# Antibody Fv variants against a Sutterella thioredoxin domain-containing protein

Target sequence: MAEILNVDEKNYDEVVLKNEKPVILALGASWCGDCRRARPFYERMAQDYEGHLVFASADSDACPNLKKELGVQHIPTMVIFKNGKPLDGRLVEVKTPSELKAFIDAGLAA

Starting VH and VL, each numbered sequentially: VH: QVQLVQSGAEVKKPGSSVKVSCKASGGTFSISIISWVRQAPGQGLEYLGWILPIIDYAKYNEKFKGRVTITADKSTSTAYMELSSLRSEDTAVYYCAREDFDYDTDEELYYWGQGTMVTVSS VL: DVVMTQSPLSLPVTLGQPASISCRSSQSLLDFGWLAERYWFQQRPGQSPRRLIYKVSTLDSGVPDRFSGSGSGTDFTLKISRVEAEDVGVYYCMQTSDKSSTFGQGTKLEIK

Here is the predicted structure of the unmutated complex.
């Protein structure tokens, strides 16, 4: 079973920026209904893409500096990193598993 | 009105398998999380696993991995739980539970089936 | 494997008095961030369970406001401000996360 790594402002550099594989980072919060709905989509993608990219999550309330740095206004927001840099695209308030799959595929191809 | 109706009670011998059904009405079955939970006589609740039908993704309690299979049939709005290699300690009431989220109202709903008694005896 | 431990396991209460049930997780649920959830369930004698509380403190639809939930990290509490006869039953806490879903042992509430 593929794992989703927990990221905070202390380990962000090591887990996300210094990772040799692409990383998808999802910012969310436990009070967020949309985040709760997205959880099983994210878990399924972590399983389906095991070995192709690293899945990570961060609590937006616990990571105010990271939230500001990435320009995140709404949650859940997913960002893909390659070679220590965030790609330009964002997946904001994902509604369907197809949206998430398309976002990941596009990010991997970029 | 959302309802979950489970299949009837079963008596099984050790070493056999049981498959319990859970038919949902109302709401949108494919985007509901369907969980399976059991309760041995006089005991507490024990989680078995869940399925999200729209993506056909099931997740299991590690204690039961290899013995439990959870599936869903979207065309009949029915979830199934199959437990294999039955032992006497598997005697329990088996419940399905359904978690819905209404995207329009942001309301979260949680429903339980009536339970299915499975008795394992020689 | 996250273990949920309830206290007390048996709770006799005088009608009209408050009741409090504790639940402790073996691992801080902050470790899972927003991928973790917390529920409280009530099971009246002879009935299927019913969810009372989700998101730690949010009452489910139709649940009286004499019920409340609180907590963070490892420690979570269900309170009933004034116990009524209909509150007899067994109460379960539950965690669900990207790793597992587990129940506490249950707390049997009785009117003494």
């Amino acid at each position: 079973m593929a794992e989703i790594l927990n990221v905070d402002e202390k380990n962000y550099d090591e887990v996300v920026l210094k990772n040799e594989k692409p990383v998808i980072l999802a910012l969310g919060a436990s009070w967020c209904g949309d985040c709760r709905r997205a959880r099983p989509f994210y878990e399924r993608m972590a399983q389906d893409y095991e070995g192709h990219l690293v899945f990570a999550s961060a609590d937006s309330d616990a990571c105010p500096n990271l939230k500001k740095e990435l320009g995140v206004q709404h949650i859940p927001t997913m960002v893909i990193f390659k070679n220590g840099k965030p790609l330009d695209g964002r997946l904001v308030e994902v509604k369907t598993p197809s949206e998430l799959k398309a976002f990941i595929d596009a990010g991997l191809a970029a | 009105q959302v309802q979950l109706v489970q299949s009837g009670a079963e008596v099984k011998k050790p070493g056999s398998s049981v498959k319990v059904s859970c038919k949902a009405s109302g709401g949108t079955f494919s985007i509901s999380i369907i969980s399976w939970v059991r309760q041995a006589p006089g005991q507490g609740l024990e989680y078995l696993g869940w399925i999200l039908p729209i993506i056909d993704y099931a997740k299991y309690n590690e204690k039961f991995k290899g013995r439990v299979t959870i599936t869903a049939d979207k065309s009949t709005s029915t979830a199934y739980m199959e437990l294999s290699s039955l032992r006497s300690e598997d005697t329990a009431v088996y419940y399905c539970a359904r978690e819905d989220f209404d995207y329009d109202t942001d309301e979260e709903l949680y429903y339980w089936g009536q339970g299915t008694m499975v008795t394992v005896s020689s | 494997d996250v273990v949920m431990t309830q206290s007390p396991l048996s709770l006799p209460v005088t009608l009209g008095q408050p009741a409090s049930i504790s639940c402790r997780s073996s691992q801080s649920l902050l470790d899972f961030g927003w991928l973790a959830e917390r529920y409280w369930f009530q099971q009246r004698p002879g009935q299927s369970p019913r969810r009372l509380i989700y998101k730690v403190s949010t009452l489910d639809s139709g649940v009286p406001d004499r019920f409340s939930g609180s907590g963070s990290g490892t420690d979570f509490t269900l309170k009933i401000s004034r116990v009524e006869a209909e509150d007899v039953g067994v109460y379960y806490c539950m965690q669900t996360s990207d790793k597992s879903s587990t129940f506490g042992q249950g707390t049997k509430l009785e009117i003494k």

All structures, and all judgments of whether binding rose, fell or held steady, were computed rather than measured.

## VL CDR1 and CDR2

The first candidate carried VL Tyr39Asn, replacing a tyrosine that hydrogen-bonded to target Arg36. The swap seemed to leave predicted affinity lower, so the starting design remained the baseline. No reliable pose emerged, but asparagine was probably too short to reach the arginine.

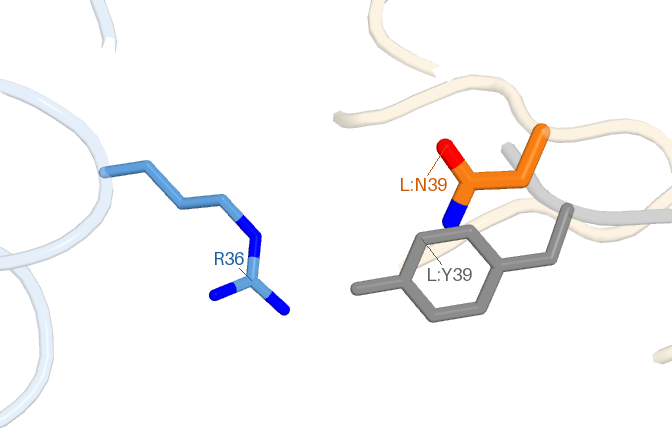
VL Tyr39Asn beside target Arg36, with the old side chain gray, the new one orange and the target blue. Dashes in these pictures mark polar contacts in a single prediction; a bond that most other predictions lack is treated as absent in the text.

VL Leu35Asn changed a leucine that rested against target Ile4 and Arg39 and made a backbone hydrogen bond to the latter. Under this swap, modelled binding was worse, and leucine stayed. The pose was uncertain, though a polar amide would plausibly suit this nonpolar contact less well.

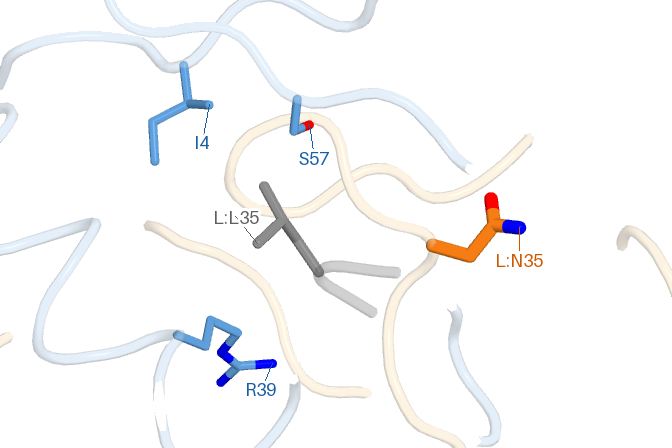
VL Leu35Asn, laid onto the baseline pose, with target Ile4, Arg39 and Ser57.

VL Lys55Arg replaced a lysine that only grazed target Ser30, Trp31 and Gly33. Predicted binding strength was higher than for the baseline, and the swap was carried forward. Arginine lay against target Trp31 and hydrogen-bonded to its backbone, perhaps helped by its longer reach and flat guanidinium group.

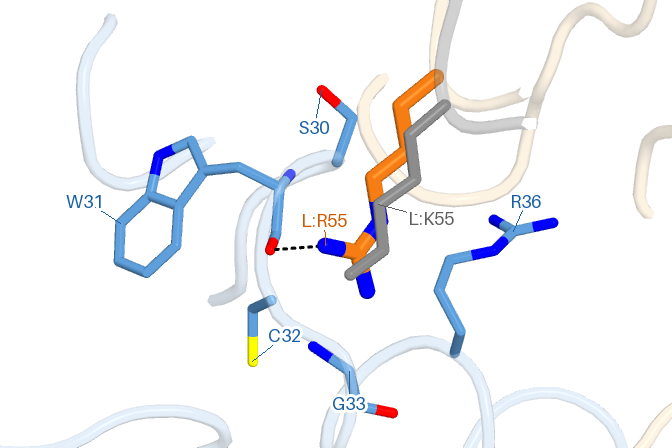
VL Lys55Arg with target Ser30, Trp31, Cys32, Gly33 and Arg36.

## VH CDR2 and the CDR3 loops along the target helix

VH Tyr57Lys came paired with VL Ser97Glu. The tyrosine had leaned on target Glu43 and Arg44 and hydrogen-bonded to Gln47, while the serine had brushed target Arg39 and Glu43. The pair appeared to leave computed affinity far lower and was dropped. No dependable pose was obtained. Lysine near target Arg44 or glutamate near target Glu43 could have caused repulsion, but neither swap could be singled out.

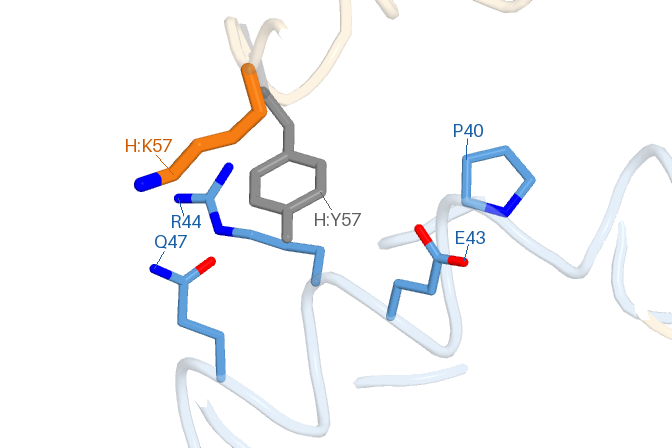
VH Tyr57Lys with target Pro40, Glu43, Arg44 and Gln47.

The next candidate combined VH Tyr57Trp, at that same tyrosine, with VH Tyr103Val, where the old ring touched target Asp34 and Arg37 and hydrogen-bonded to Arg37. Under these swaps, predicted binding was far better, and both entered the baseline. Tryptophan spread across target Glu43, Arg44 and Gln47. Valine kept contact with target Arg37, although VH Phe101 lost its own. The broad indole may have covered the helix more fully, but the gain could only be assigned to the pair.

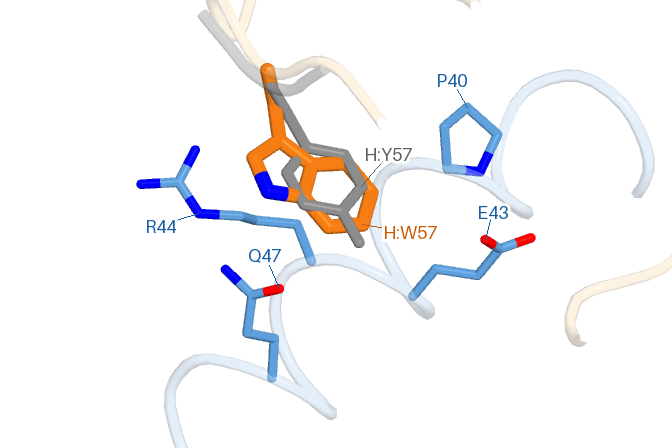
VH Tyr57Trp with target Pro40, Glu43, Arg44 and Gln47.

VH Trp57Gln then exchanged the indole lying over target Glu43, Arg44 and Gln47 for an amide. Expected binding strength fell far below the baseline, which kept tryptophan. The candidate could not be placed with confidence, but the drop suggested that the large ring mattered.

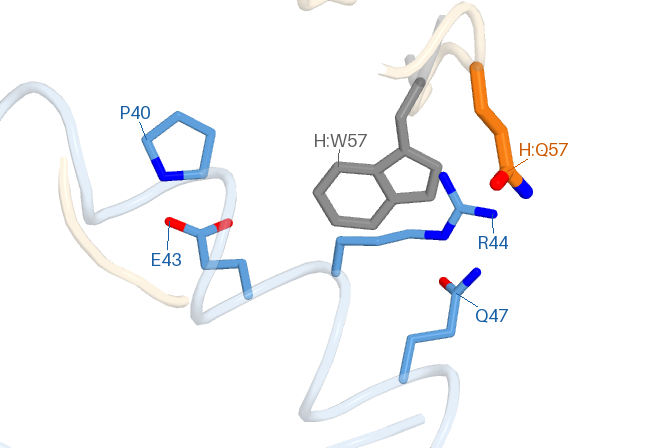
VH Trp57Gln, laid onto the baseline pose, with target Pro40, Glu43, Arg44 and Gln47.

## VL CDR1 and CDR3

VL Gly33Leu and VL Asp98Tyr were tried together. The glycine had scarcely reached target Asn6, and the aspartate had sat against target Glu43. The swaps seemed to lower predicted affinity, and neither was kept. Leucine met target Asn6, Ser57 and Ala58, while tyrosine packed and hydrogen-bonded with target Ile4 and Glu43. Packing also grew elsewhere, but hydrogen bonds were lost from VH Ile55, VL Leu30 and VL Trp34 to target Arg44, Asn6 and Ala26, respectively. The added bulk may have shifted the fit.

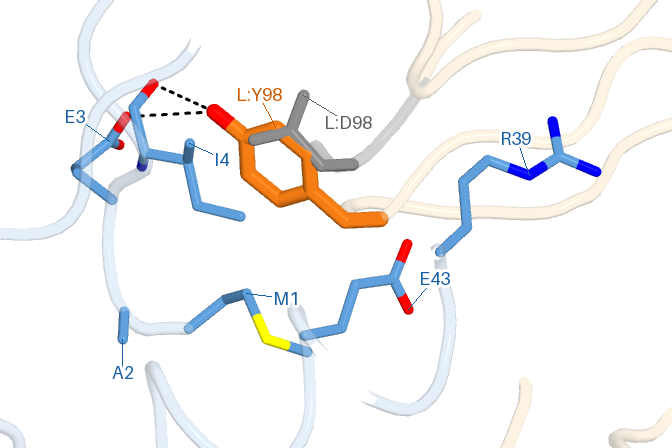
VL Asp98Tyr with target Met1 through Ile4, Arg39 and Glu43.

VL Ser97Met replaced a serine whose backbone, in this baseline, hydrogen-bonded to target Arg39. With methionine, modelled binding was far worse, so serine stayed. The new residue only skimmed Arg39. Despite some new packing by VH CDR3, VH Trp50 lost target Pro40 and VH Lys59 lost its salt bridge to target Glu43. The longer side chain possibly disturbed how the neighbouring loops sat on the helix.

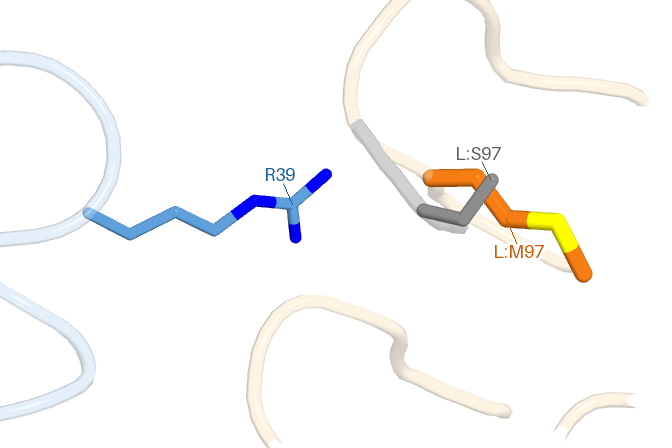
VL Ser97Met with target Arg39.

VL Asp98Pro changed only the aspartate beside target Glu43. Computed binding strength exceeded that of the baseline, and proline was adopted. It still touched Glu43, while VH Trp57 gained target Pro40 and VH Phe101 regained target Arg37. VL Glu37 gave up its salt bridge to target Arg36, and VL Trp34 its bond to target Ala26. Proline may have helped by removing a like charge and stiffening the loop.

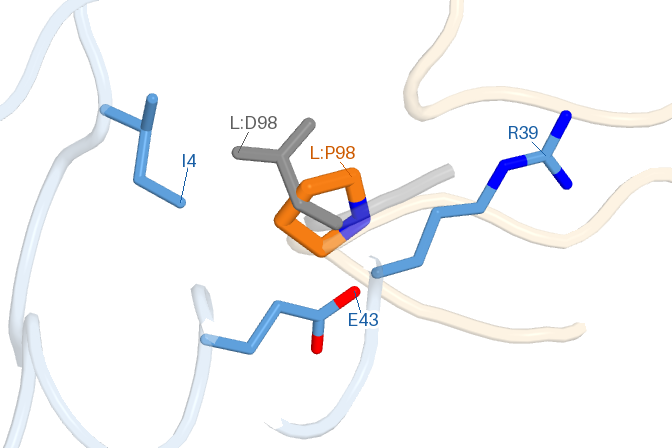
VL Asp98Pro with target Ile4, Arg39 and Glu43.

## The CDR2 loops of VH and VL

VH Trp57Gln was next combined with VL Arg55Phe. The tryptophan had covered target Pro40, Glu43, Arg44 and Gln47, and the arginine had hydrogen-bonded to the backbone of target Ser30 and Trp31. The pair appeared to leave predicted affinity far lower and was set aside. Glutamine contacted only target Arg44, with a hydrogen bond, while phenylalanine lay along target Trp31, Cys32, Gly33 and Arg36. Glutamine alone had already been costly, so the effect of phenylalanine remained unclear.

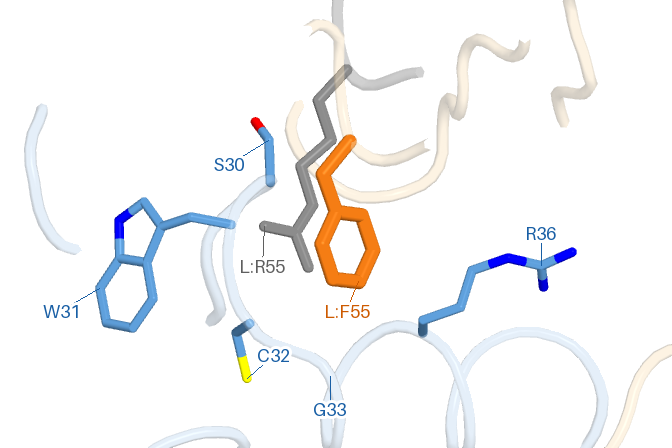
VL Arg55Phe with target Ser30, Trp31, Cys32, Gly33 and Arg36.

VH Trp57His put a smaller ring in place of the indole spanning target Pro40 to Gln47. Under this swap, computed binding was far worse, and the baseline stood. Histidine reached only target Arg44, and new VL contacts with target Arg36 and Arg39 did not compensate. An aromatic ring alone was apparently insufficient without tryptophan's breadth.

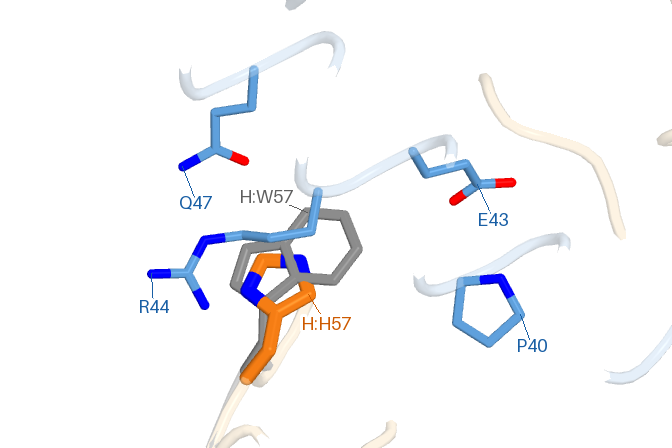
VH Trp57His with target Pro40, Glu43, Arg44 and Gln47.

VL Arg55Lys restored lysine where arginine had bonded to the backbone of target Ser30 and Trp31. Predicted binding strength seemed about level with the baseline, which retained arginine. Lysine made only glancing contact with target Ser30, Trp31 and Arg36, while VL Ala36 gained a backbone hydrogen bond to target Arg39. Arginine's earlier advantage may have depended on the surrounding design, though the contacts did not settle this.

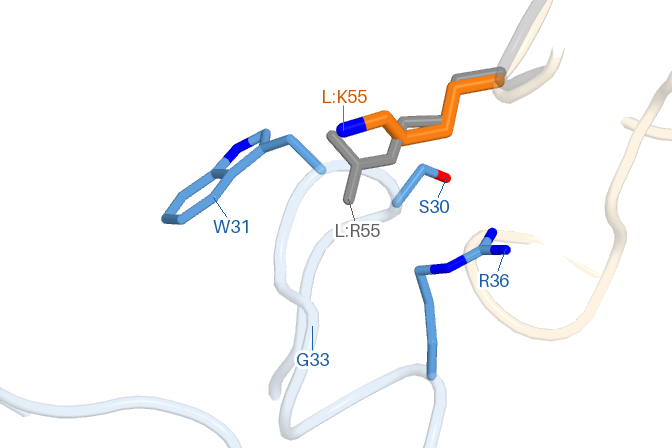
VL Arg55Lys with target Ser30, Trp31, Gly33 and Arg36.

## VL contacts with target Glu43 and Arg36

VL Pro98Ala replaced the proline resting on target Glu43. The swap seemed to reduce modelled affinity, so proline stayed. Alanine still touched Glu43, but the salt bridge from VH Lys59 to that residue disappeared. Since alanine is also uncharged, proline's ring probably offered something beyond the removal of a charge.

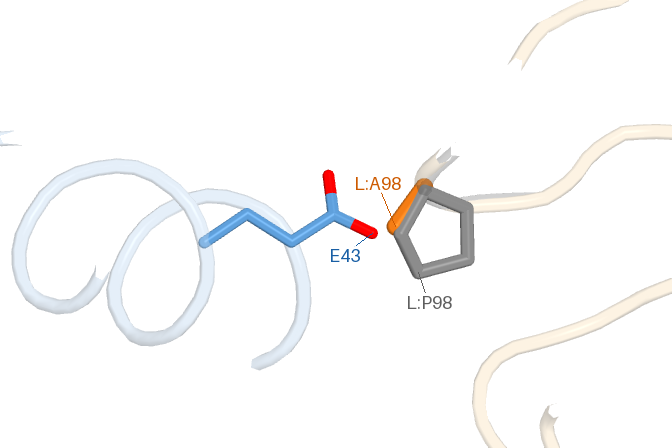
VL Pro98Ala with target Glu43.

VL Tyr39Gln and VL Ser97His altered a tyrosine hydrogen-bonded to target Arg36 and a serine lightly touching target Glu43. Under the pair, predicted binding was far worse, and both were discarded. Glutamine held no stable target contact, and histidine remained at the fringe of Glu43. VH Lys59 traded its salt bridge for contact with target Met1, while VL Glu37 regained target Arg36. Both positions had resisted other swaps, so either could have contributed.

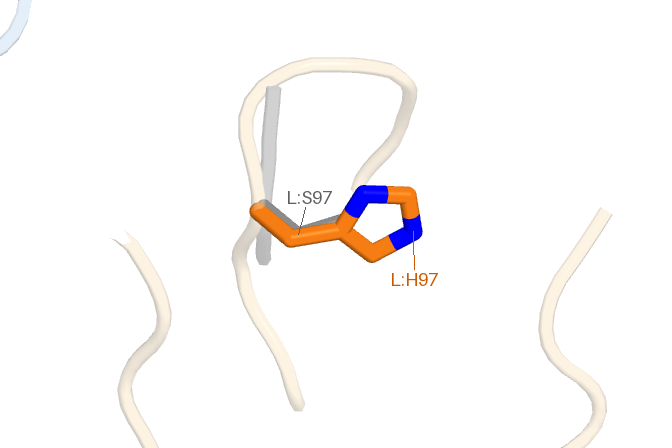
VL Ser97His, with no target residue near enough to be drawn.

## The whole interface

The best design carried VH Tyr57Trp, VH Tyr103Val, VL Lys55Arg and VL Asp98Pro. It was predicted to bind far better than the start, with a confidently modelled interface.

Its sequence: VH: QVQLVQSGAEVKKPGSSVKVSCKASGGTFSISIISWVRQAPGQGLEYLGWILPIIDWAKYNEKFKGRVTITADKSTSTAYMELSSLRSEDTAVYYCAREDFDVDTDEELYYWGQGTMVTVSS VL: DVVMTQSPLSLPVTLGQPASISCRSSQSLLDFGWLAERYWFQQRPGQSPRRLIYRVSTLDSGVPDRFSGSGSGTDFTLKISRVEAEDVGVYYCMQTSPKSSTFGQGTKLEIK

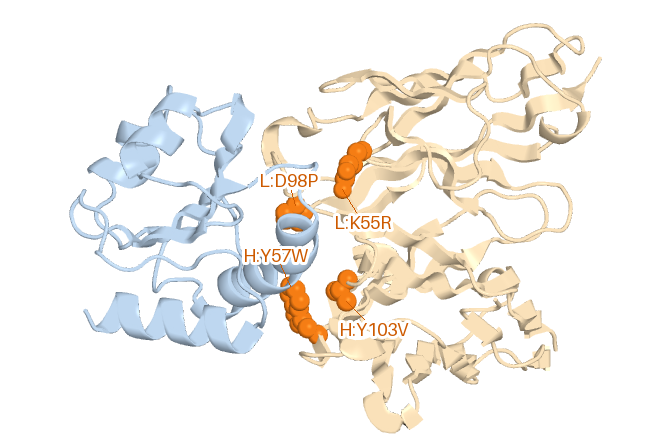
The final complex, with the target pale blue, the binder pale orange and side chains differing from the start as orange spheres.

The predictions favored broad coverage of the target helix from Pro40 to Gln47 by tryptophan at VH 57, alongside VH Trp50, Leu52 and Ile55. They also preferred nonpolar leucine at VL 35, tyrosine reaching target Arg36 from VL 39, small serine at VL 97 and proline at VL 98. In the final setting, arginine and lysine served about equally at VL 55.

Among positions never varied, VL Trp34 lay against the target's strands and VH Phe101 against the start of the helix. VH Glu99, VL Glu37 and VH Lys59 offered opposite charges to target Arg36, Arg39 and Glu43, respectively.

The predictions argued against smaller polar residues at VH 57, amides at VL 35 or 39, larger residues at VL 97, and bulk added at VL 33 and 98 together, even where it made new contacts.